# Side-chain changes in a nanobody against an anti-sigma factor antagonist

The target is an anti-sigma factor antagonist from unclassified Candidatus Rokubacteria.

Target sequence: MEIAVRRESSLIIVDMAGEIDVNAVARIRDTLGDLTKAASPQIVVNLTGATYIDSSGLGILMAARREALKGGGRLALCGMTKDVRMVLELTRLNKFFEIYDDEATARARFT

Starting nanobody, numbered sequentially along the chain: QVQLVESGGGLVQAGGSLRLSCAASGFTISDAATWWYRQAPGKEREWVAAIYADDGKTWYADSVKGRFTISRDNAKNTVYLQMNSLKPEDTAVYYCNVLDYSRGSTTPNYWGQGTQVTVSA

This is the structural model for those sequences.
Amino acid sequence: MEIAVRRESSLIIVDMAGEIDVNAVARIRDTLGDLTKAASPQIVVNLTGATYIDSSGLGILMAARREALKGGGRLALCGMTKDVRMVLELTRLNKFFEIYDDEATARARFT
Amino acid sequence: QVQLVESGGGLVQAGGSLRLSCAASGFTISDAATWWYRQAPGKEREWVAAIYADDGKTWYADSVKGRFTISRDNAKNTVYLQMNSLKPEDTAVYYCNVLDYSRGSTTPNYWGQGTQVTVSA
């Protein structure tokens, strides 16, 4: 699992590639923990490269969203593959997150 | 508050069956999705089966599909993993994990302590 952070003005884009699972949680927590502690964090998690997500991956994204909201910001997801989207739908978390088809659409809504 | 207790592990010969239980307390199991995971010695932990809050929706890893069945008994607040046609490669500590954001927790995942399953040749 690979994770990269892009800062573009007031917007933070976090690219995640590979399996977002129990074995990736520590890296994700370390990366998102600092970003979500900022004042009014504006975060888009780009899942274009994500091939899978399990309960632990979902849990860490839910925790990060909650932390961003506490700081007056927001966290959204974009670019989900069919497999990742199916897991969110089966867990009803598709109604919990802001979700966009791609990064361009997400960027347009964060302005 | 939230506790998950796995049970039903043990030693079984290849081809045999076991049923694991994950008993939940501190929340209603039907309000949450539950995953079974396993971790073999020297290996990374991997998921094997999930049952979602909606009844009748289940999902299995390819390595156990057709052999394992996950189910839920809401009256007992318990999730089960029926494991049939067991193979030596199924030897692992089995964990249940619950994802429940309805509790307002900052850490919505809850893990049990695990139950050992050993499948002898």
């Amino acid at each position: 699992m690979e994770i990269a952070v892009r800062r573009e003005s007031s917007l933070i884009i976090v690219d995640m590639a590979g399996e977002i699972d129990v074995n990736a949680v520590a890296r994700i927590r370390d990366t998102l923990g600092d970003l979500t502690k900022a004042a009014s964090p504006q975060i888009v998690v780009n899942l274009t490269g994500a091939t899978y997500i399990d309960s632990s991956g979902l849990g860490i994204l839910m925790a990060a969203r909650r932390e961003a909201l506490k700081g007056g910001g927001r966290l959204a997801l974009c670019g989900m593959t069919k497999d990742v989207r199916m897991v969110l739908e089966l867990t009803r978390l598709n109604k919990f997150f802001e979700i966009y088809d791609d990064e361009a659409t997400a960027r347009a809504r964060f302005t | 508050q939230v506790q998950l207790v796995e049970s039903g592990g043990g030693l079984v010969q290849a081809g045999g069956s076991l049923r694991l239980s994950c008993a939940a307390s501190g929340f209603t199991i039907s309000d949450a999705a539950t995953w079974w995971y396993r971790q073999a010695p020297g290996k990374e932990r991997e998921w094997v089966a999930a049952i979602y809050a909606d009844d009748g929706k289940t999902w299995y890893a390819d390595s156990v599909k057709g052999r394992f069945t996950i189910s839920r008994d809401n009256a007992k607040n318990t999730v089960y993993l029926q494991m049939n046609s067991l193979k030596p490669e199924d030897t692992a500590v089995y964990y249940c994990n619950v994802l429940d954001y309805s509790r307002g927790s900052t850490t919505p995942n809850y893990w049990g302590q695990g139950t050992q399953v050993t499948v002898s040749a």

All structures and binding outcomes here are computed predictions; none has been measured.

## 1. Tyr52→Phe

Tyr52→Phe, in the nanobody's CDR2, is predicted to improve binding. Either ring rests against target Leu90 and Thr91, so the hydroxyl appears unnecessary, and a less polar ring may better suit this largely nonpolar patch. The gain comes despite the loss of a hydrogen bond from nanobody Glu44 to target Asn23. This variant becomes the parent, the best design so far and the basis for further changes.

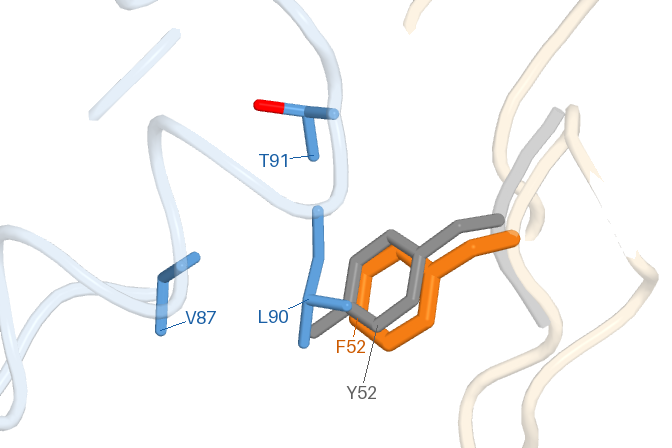
Tyr52→Phe, with the old side chain in gray, the new one in orange, and target Val87, Leu90 and Thr91 in blue. Here and below, any dashes link polar atoms that lie close in one sampled model; the text goes by what most predictions agree on, which may be fewer bonds.

## 2. Ala53→Leu

The neighboring CDR2 change Ala53→Leu is predicted to be beneficial. Alanine only grazes target Arg92, whereas leucine lies against both Thr91 and Arg92. The longer side chain probably buries more surface along the threonine methyl group and the aliphatic stem of the arginine. Leu53 joins Phe52 in the parent.

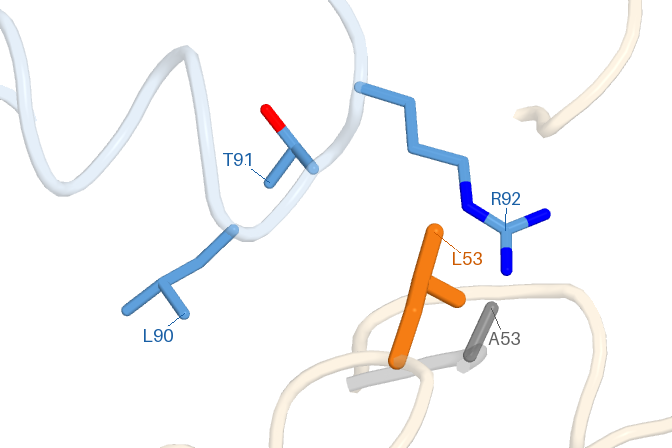
Ala53→Leu beside target Leu90, Thr91 and Arg92.

## 3. Phe52→Trp, Asp54→Glu, Trp59→Met and Gly104→Glu

With Phe52→Trp, Asp54→Glu and Trp59→Met in CDR2 and Gly104→Glu in CDR3, the modelled interaction gets weaker. Nanobody positions 52, 54 and 104 keep their contacts, but Met59 loses most of the packing that tryptophan makes with target Tyr52, Met86 and Val87. Removing that broad ring is a plausible cause, although the four effects cannot be separated. The parent stands.

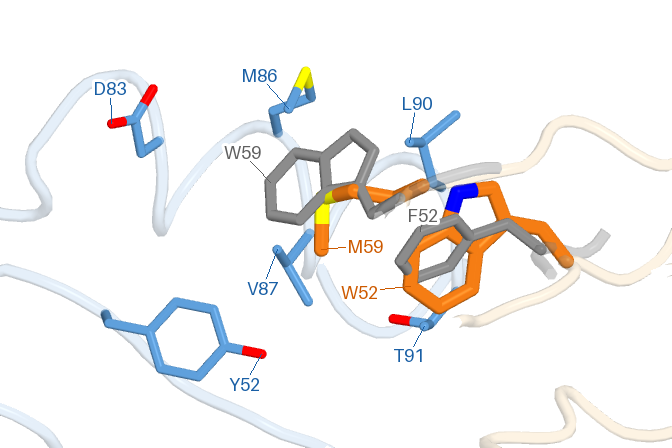
Trp59→Met and Phe52→Trp with target Tyr52, Met86, Val87, Leu90 and Thr91.

## 4. Arg103→Ser

Arg103→Ser in CDR3 is predicted to be neutral. Neither residue makes a lasting contact with the target, which probably explains why a long, charged side chain can be removed with so little effect. The parent keeps arginine.

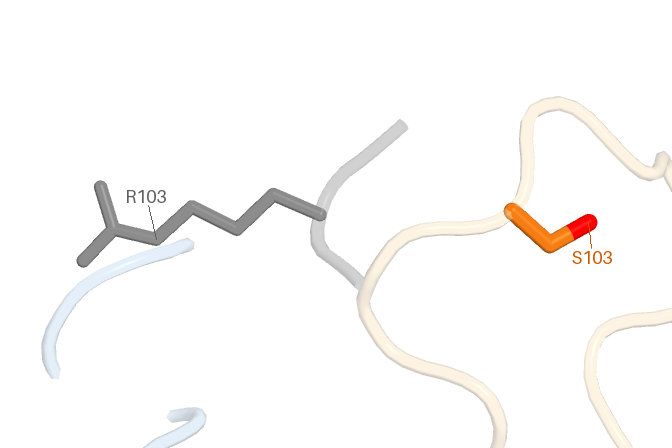
Arg103→Ser, with the parent overlaid on the variant's pose and no target residue near enough to show.

## 5. Asn109→Gln

Asn109→Gln in CDR3 is predicted to impair binding. Asparagine forms a hydrogen bond to the backbone of target Ser55; glutamine, one methylene longer, bonds to and rests against Ser56 instead. Elsewhere in the nanobody, Trp59 gains a contact, while Arg45, Leu53 and Leu99 lose some packing. The reach of the amide seems to matter, and Asn109 stays.

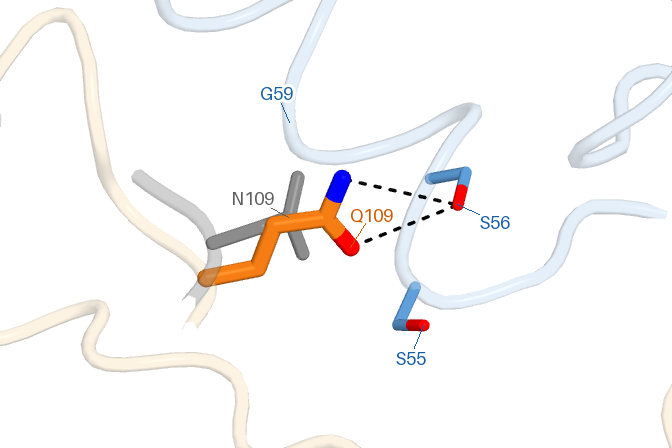
Asn109→Gln near target Ser55, Ser56 and Gly59.

## 6. Asp54→Asn, Gly104→Leu, Ser105→Ala and Thr106→Gln

Combining Asp54→Asn in CDR2 with Gly104→Leu, Ser105→Ala and Thr106→Gln in CDR3 is predicted to be deleterious. Nanobody residue 54 gives up its salt bridge to target Arg92, while target Arg66 loses a backbone hydrogen bond with nanobody residue 105 and packing with residue 106. New contacts from Leu104 to target Met62 and Phe96 apparently do not compensate. No single change can be blamed, and none is kept.

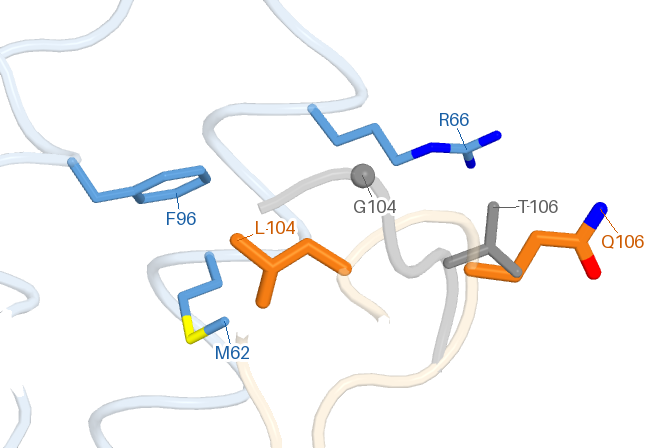
Gly104→Leu and Thr106→Gln with target Met62, Arg66 and Phe96.

## 7. Asn109→Arg

The modelled interaction gets much weaker with Asn109→Arg in CDR3. The hydrogen bond to the target's Ser55 backbone disappears, and arginine finds no stable partner. Nearby, nanobody Ser105 loses its bond to target Arg66, and Pro108 its contact with target Gly59. A long, charged residue here may unsettle the surrounding loop, and the change is discarded.

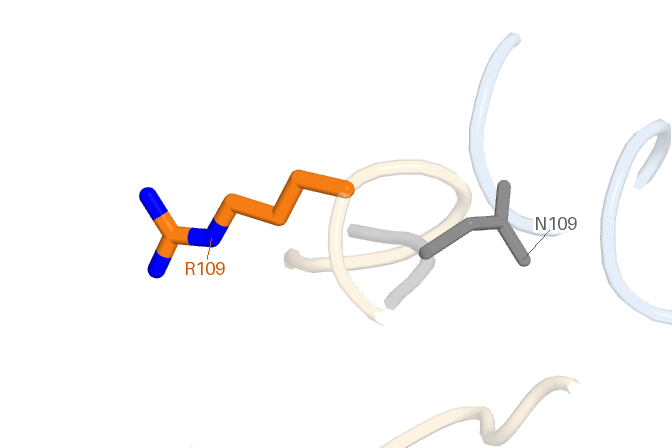
Asn109→Arg, with the parent overlaid on the variant's pose and no target residue within drawing range.

## 8. Leu53→Glu

Leu53→Glu in CDR2 is predicted to impair binding. Glutamate might be expected to pair with target Arg92, but it only brushes that residue and Thr91, both of which leucine covers. The bond from nanobody Ser105 to target Arg66 is also lost. Nonpolar packing seems more useful here than a complementary charge, and the parent retains leucine.

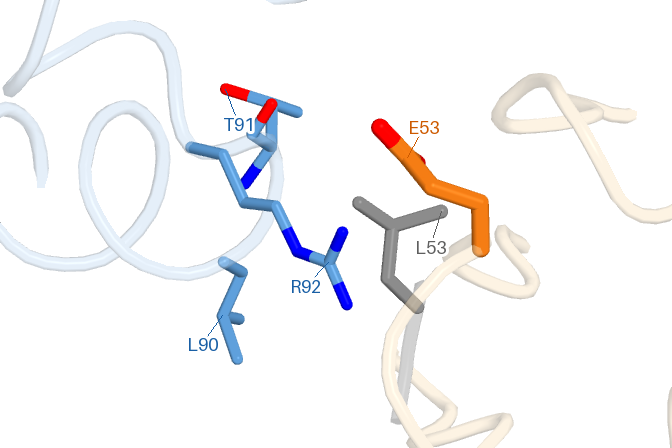
Leu53→Glu beside target Leu90, Thr91 and Arg92.

## 9. Trp35→Tyr

In CDR1, Trp35→Tyr is predicted to be strongly deleterious. The parent's indole lies against target Asp54 and Ser55. The variant cannot be placed reliably on the target, so its contacts are unknown, but the smaller ring may fail to fill the same space. Trp35 remains.

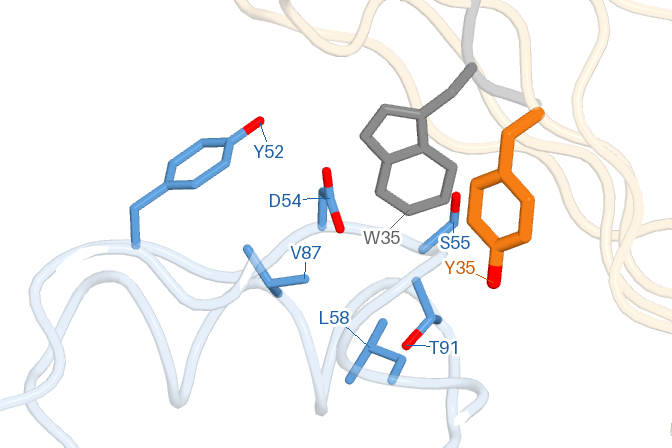
Trp35→Tyr among target Tyr52, Asp54, Ser55, Leu58, Val87 and Thr91.

## 10. Asp54→Ile

Predicted binding is essentially unchanged by Asp54→Ile in the nanobody's CDR2. The salt bridge to target Arg92 gives way to packing against Leu90 and Arg92. One kind of contact appears to substitute for the other, so the charge pair looks replaceable. With no gain from the exchange, the parent keeps aspartate.

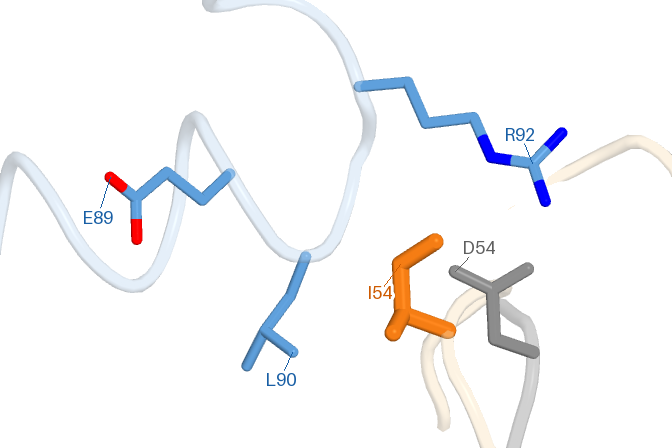
Nanobody Asp54→Ile with target Glu89, Leu90 and Arg92.

## 11. Pro108→Ala

Pro108→Ala in CDR3 is predicted to impair binding severely. Proline sits on a target helix at Gly59 and Met62, where alanine makes no persistent contact. Nanobody Leu99 also leaves target Met62, and Ser105 loses its bond to target Arg66. Both lost packing and a more flexible loop could contribute. The change is not adopted.

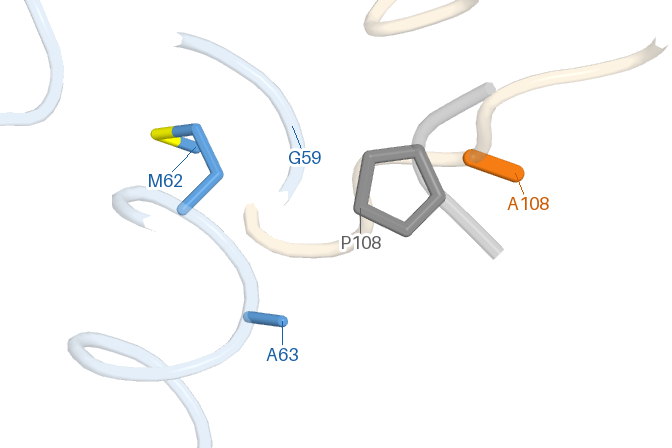
Pro108→Ala facing target Gly59, Met62 and Ala63.

## 12. Ala33→Ser, Tyr101→Ala, Arg103→Phe and Pro108→Phe

When Ala33→Ser in CDR1 accompanies Tyr101→Ala, Arg103→Phe and Pro108→Phe in CDR3, the modelled interaction gets much stronger. Phe108 spans target Met62, Ala63 and Arg66, where proline meets Gly59 and Met62. Ala101 contacts target Phe96, whereas the parent's tyrosine has no consistent partner. Ser33 and Phe103 only skim the target.

Nanobody Leu99 also trades target Met62 for Ser55 and Leu93, and Trp35 gains target Val87. An aromatic ring laid along the helix, with a resettled CDR3, could explain the gain, but the credit belongs to the set. All four changes enter the parent.

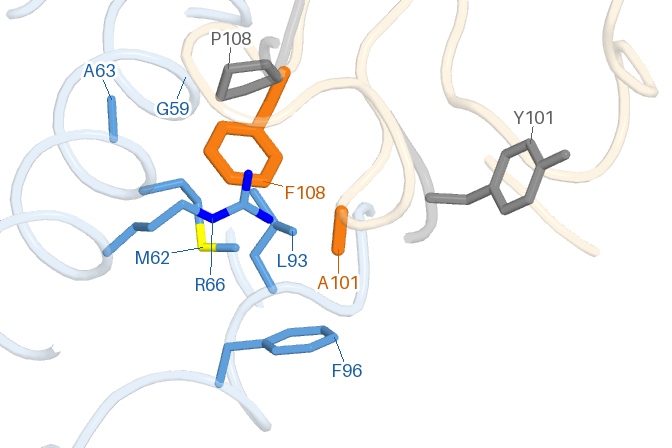
Pro108→Phe and Tyr101→Ala with target Met62, Ala63, Arg66, Leu93 and Phe96.

## 13. Asn97→Leu

Asn97→Leu, at the base of CDR3, is predicted to be highly deleterious. Asparagine forms a hydrogen bond with target Ser55, which the similarly sized leucine side chain cannot do. The variant yields no trustworthy model of the complex, so an unsatisfied polar group is only a likely explanation. Asn97 is retained.

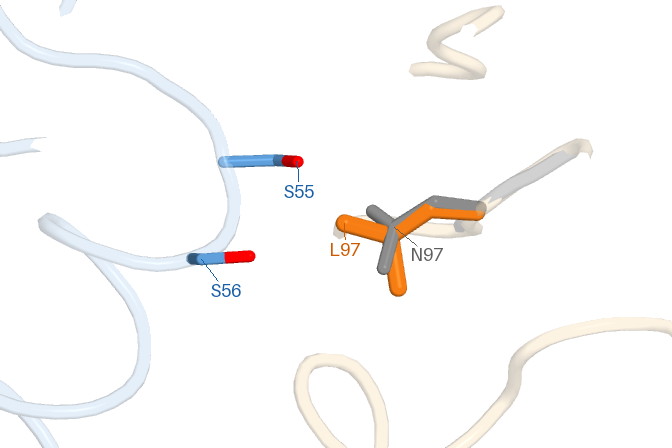
Asn97→Leu overlaid on the parent's pose, beside target Ser55 and Ser56.

## 14. Asn109→Tyr

With Asn109→Tyr in CDR3, the modelled interaction weakens. The ring reaches target Gly59 but forfeits the bond to the Ser55 backbone. Nanobody Gly104 also loses its backbone hydrogen bond to target Arg66, and Phe108 its contact with target Ala63. Glutamine, arginine and tyrosine all lack the Ser55 bond, suggesting that it is why asparagine is preferred. The parent is unchanged.

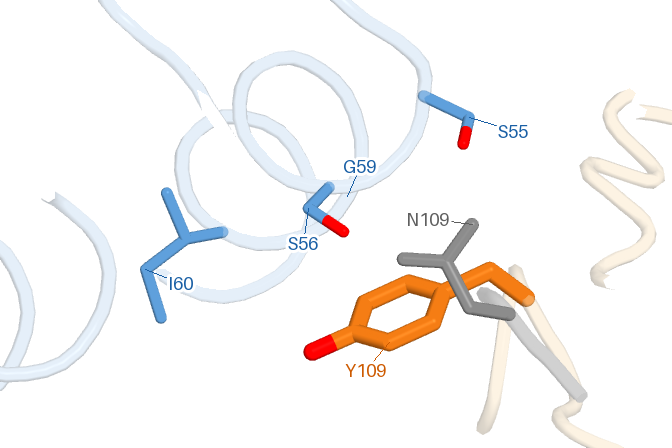
Asn109→Tyr near target Ser55, Ser56, Gly59 and Ile60.

## 15. Leu53→Ala, Asp54→Arg, Leu99→Arg and Phe108→Lys

Together, Leu53→Ala and Asp54→Arg in CDR2 and Leu99→Arg and Phe108→Lys in CDR3 are predicted to impair binding greatly. No reliable binding arrangement emerges. Judging from the parent, the changes remove packing at target Thr91, put a like charge beside Arg92, and bring charges to the nonpolar surface around Leu58, Met62 and Leu93. Any of these could contribute, and the variant is set aside.

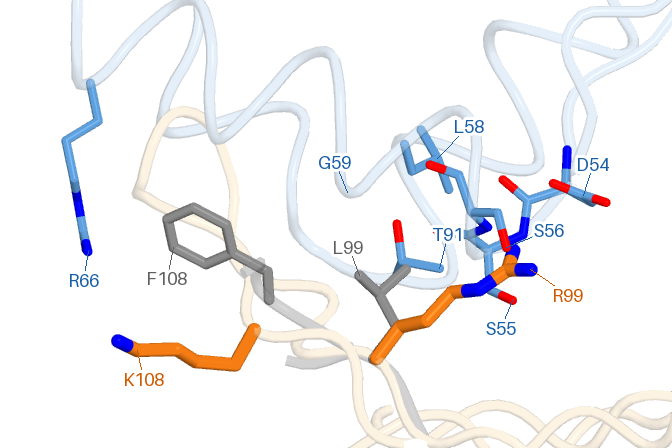
Leu99→Arg and Phe108→Lys overlaid on the parent's pose, with target Ser55, Leu58, Gly59, Arg66 and Thr91.

## 16. Trp35→Met

Trp35→Met in CDR1 makes the modelled interaction far weaker. In this parent, tryptophan meets target Asp54, Ser55 and Val87; with methionine, the complex is too uncertain to assign contacts. Neither a flexible hydrophobic chain nor tyrosine's smaller ring substitutes, which points to the size and shape of the indole. Tryptophan stays.

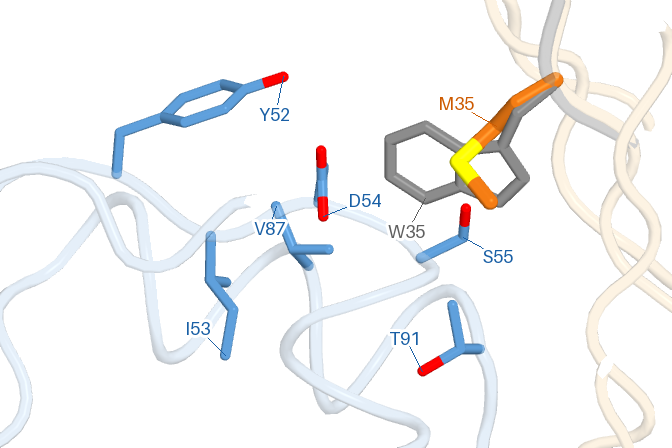
Trp35→Met overlaid on the parent's pose, among target Tyr52, Asp54, Ser55, Val87 and Thr91.

## 17. Phe108→Leu

Phe108→Leu in CDR3 is predicted to be deleterious. Leucine holds on to target Met62 but not Ala63 or Arg66, and the backbone bond from nanobody Gly104 to Arg66 disappears. Hydrophobic character alone seems unable to match the ring's broader coverage of the helix. The parent keeps phenylalanine.

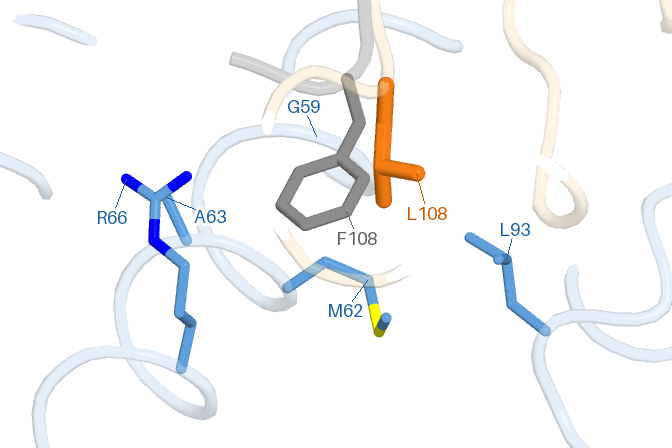
Phe108→Leu with target Gly59, Met62, Ala63, Arg66 and Leu93.

## 18. Leu99→Asn

Leu99→Asn in CDR3 is predicted to impair binding sharply. Leucine nestles among target Ser55, Leu58, Thr91 and Leu93. Asparagine exchanges this packing for a hydrogen bond to the Ser55 backbone, and nanobody Gly104 loses its bond to target Arg66. The new bond probably cannot repay the cost of placing an amide in mostly nonpolar surroundings. Leu99 is kept.

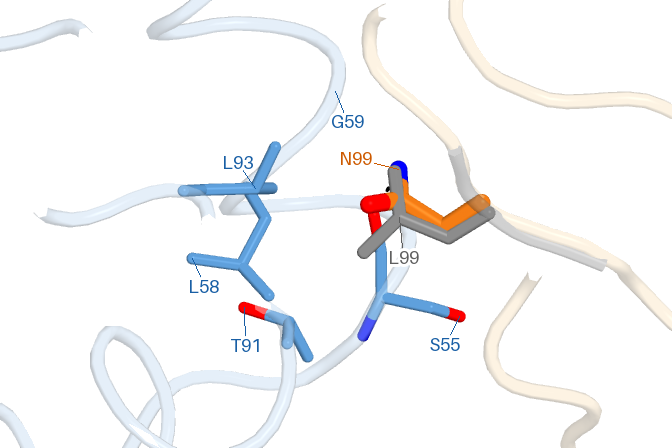
Leu99→Asn among target Ser55, Leu58, Gly59, Thr91 and Leu93.

## 19. Asp54→Glu, Asn97→Leu, Ser105→Thr and Phe108→Trp

A variant carrying Asp54→Glu in CDR2 and Asn97→Leu, Ser105→Thr and Phe108→Trp in CDR3 is predicted to bind far more weakly. Its position on the target is uncertain, so new contacts cannot be read. Asn97→Leu, which removes a hydrogen-bond partner of target Ser55, gives a similar result alone and may suffice here. Little can be concluded about the other changes, and the parent stands.

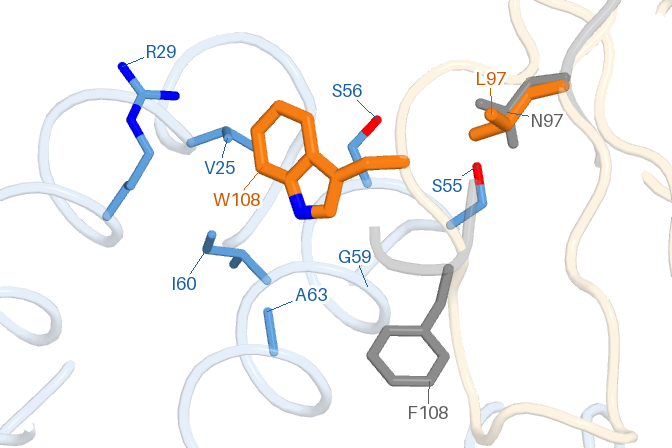
Phe108→Trp and Asn97→Leu overlaid on the parent's pose, with target Ser55, Ser56, Gly59, Ile60 and Ala63.

## The resulting design and what the target favors

The best design overall is variant 12, predicted to bind far more strongly than the starting nanobody. It carries Ala33→Ser, Tyr52→Phe, Ala53→Leu, Tyr101→Ala, Arg103→Phe and Pro108→Phe.

Final sequence: QVQLVESGGGLVQAGGSLRLSCAASGFTISDASTWWYRQAPGKEREWVAAIFLDDGKTWYADSVKGRFTISRDNAKNTVYLQMNSLKPEDTAVYYCNVLDASFGSTTFNYWGQGTQVTVSA

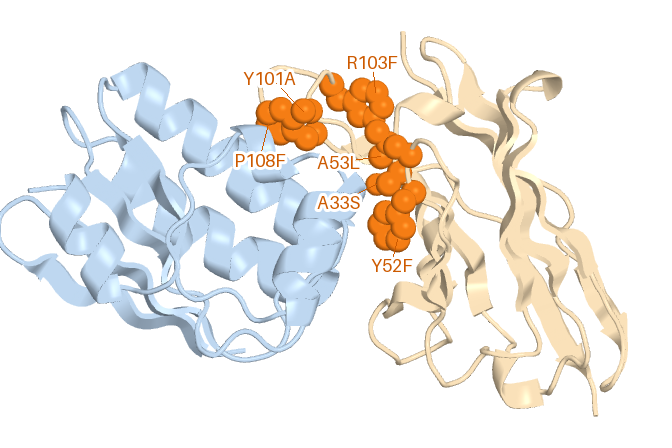
The final complex, with the target in pale blue, the nanobody in pale orange, and side chains that differ from the start as orange spheres.

Around target Ser55, the predictions favor a precise fit: the broad indole of nanobody Trp35 and the short, hydrogen-bonding amides of Asn97 and Asn109. Framework residues Tyr37, Glu44, Arg45, Trp47 and Trp111 also contact the target, but their preferences are untested.

On the target's nonpolar surfaces, the predictions favor hydrophobic partners. Nanobody Leu99 suits target Leu58 and Leu93, and Phe108 suits the helix from Met62 to Arg66. In CDR2, Phe52 and Leu53 cover target Leu90 to Arg92, while Trp59 probably helps at Met86 and Val87, though it is never changed alone. Nanobody position 54 accepts aspartate or isoleucine, and position 103 appears tolerant.

The predictions argue against shrinking nanobody residues 35 or 108, putting polar side chains at 53 or 99, making 97 nonpolar, or lengthening 109. They favor broader hydrophobic coverage that leaves the hydrogen bonds to target Ser55 intact.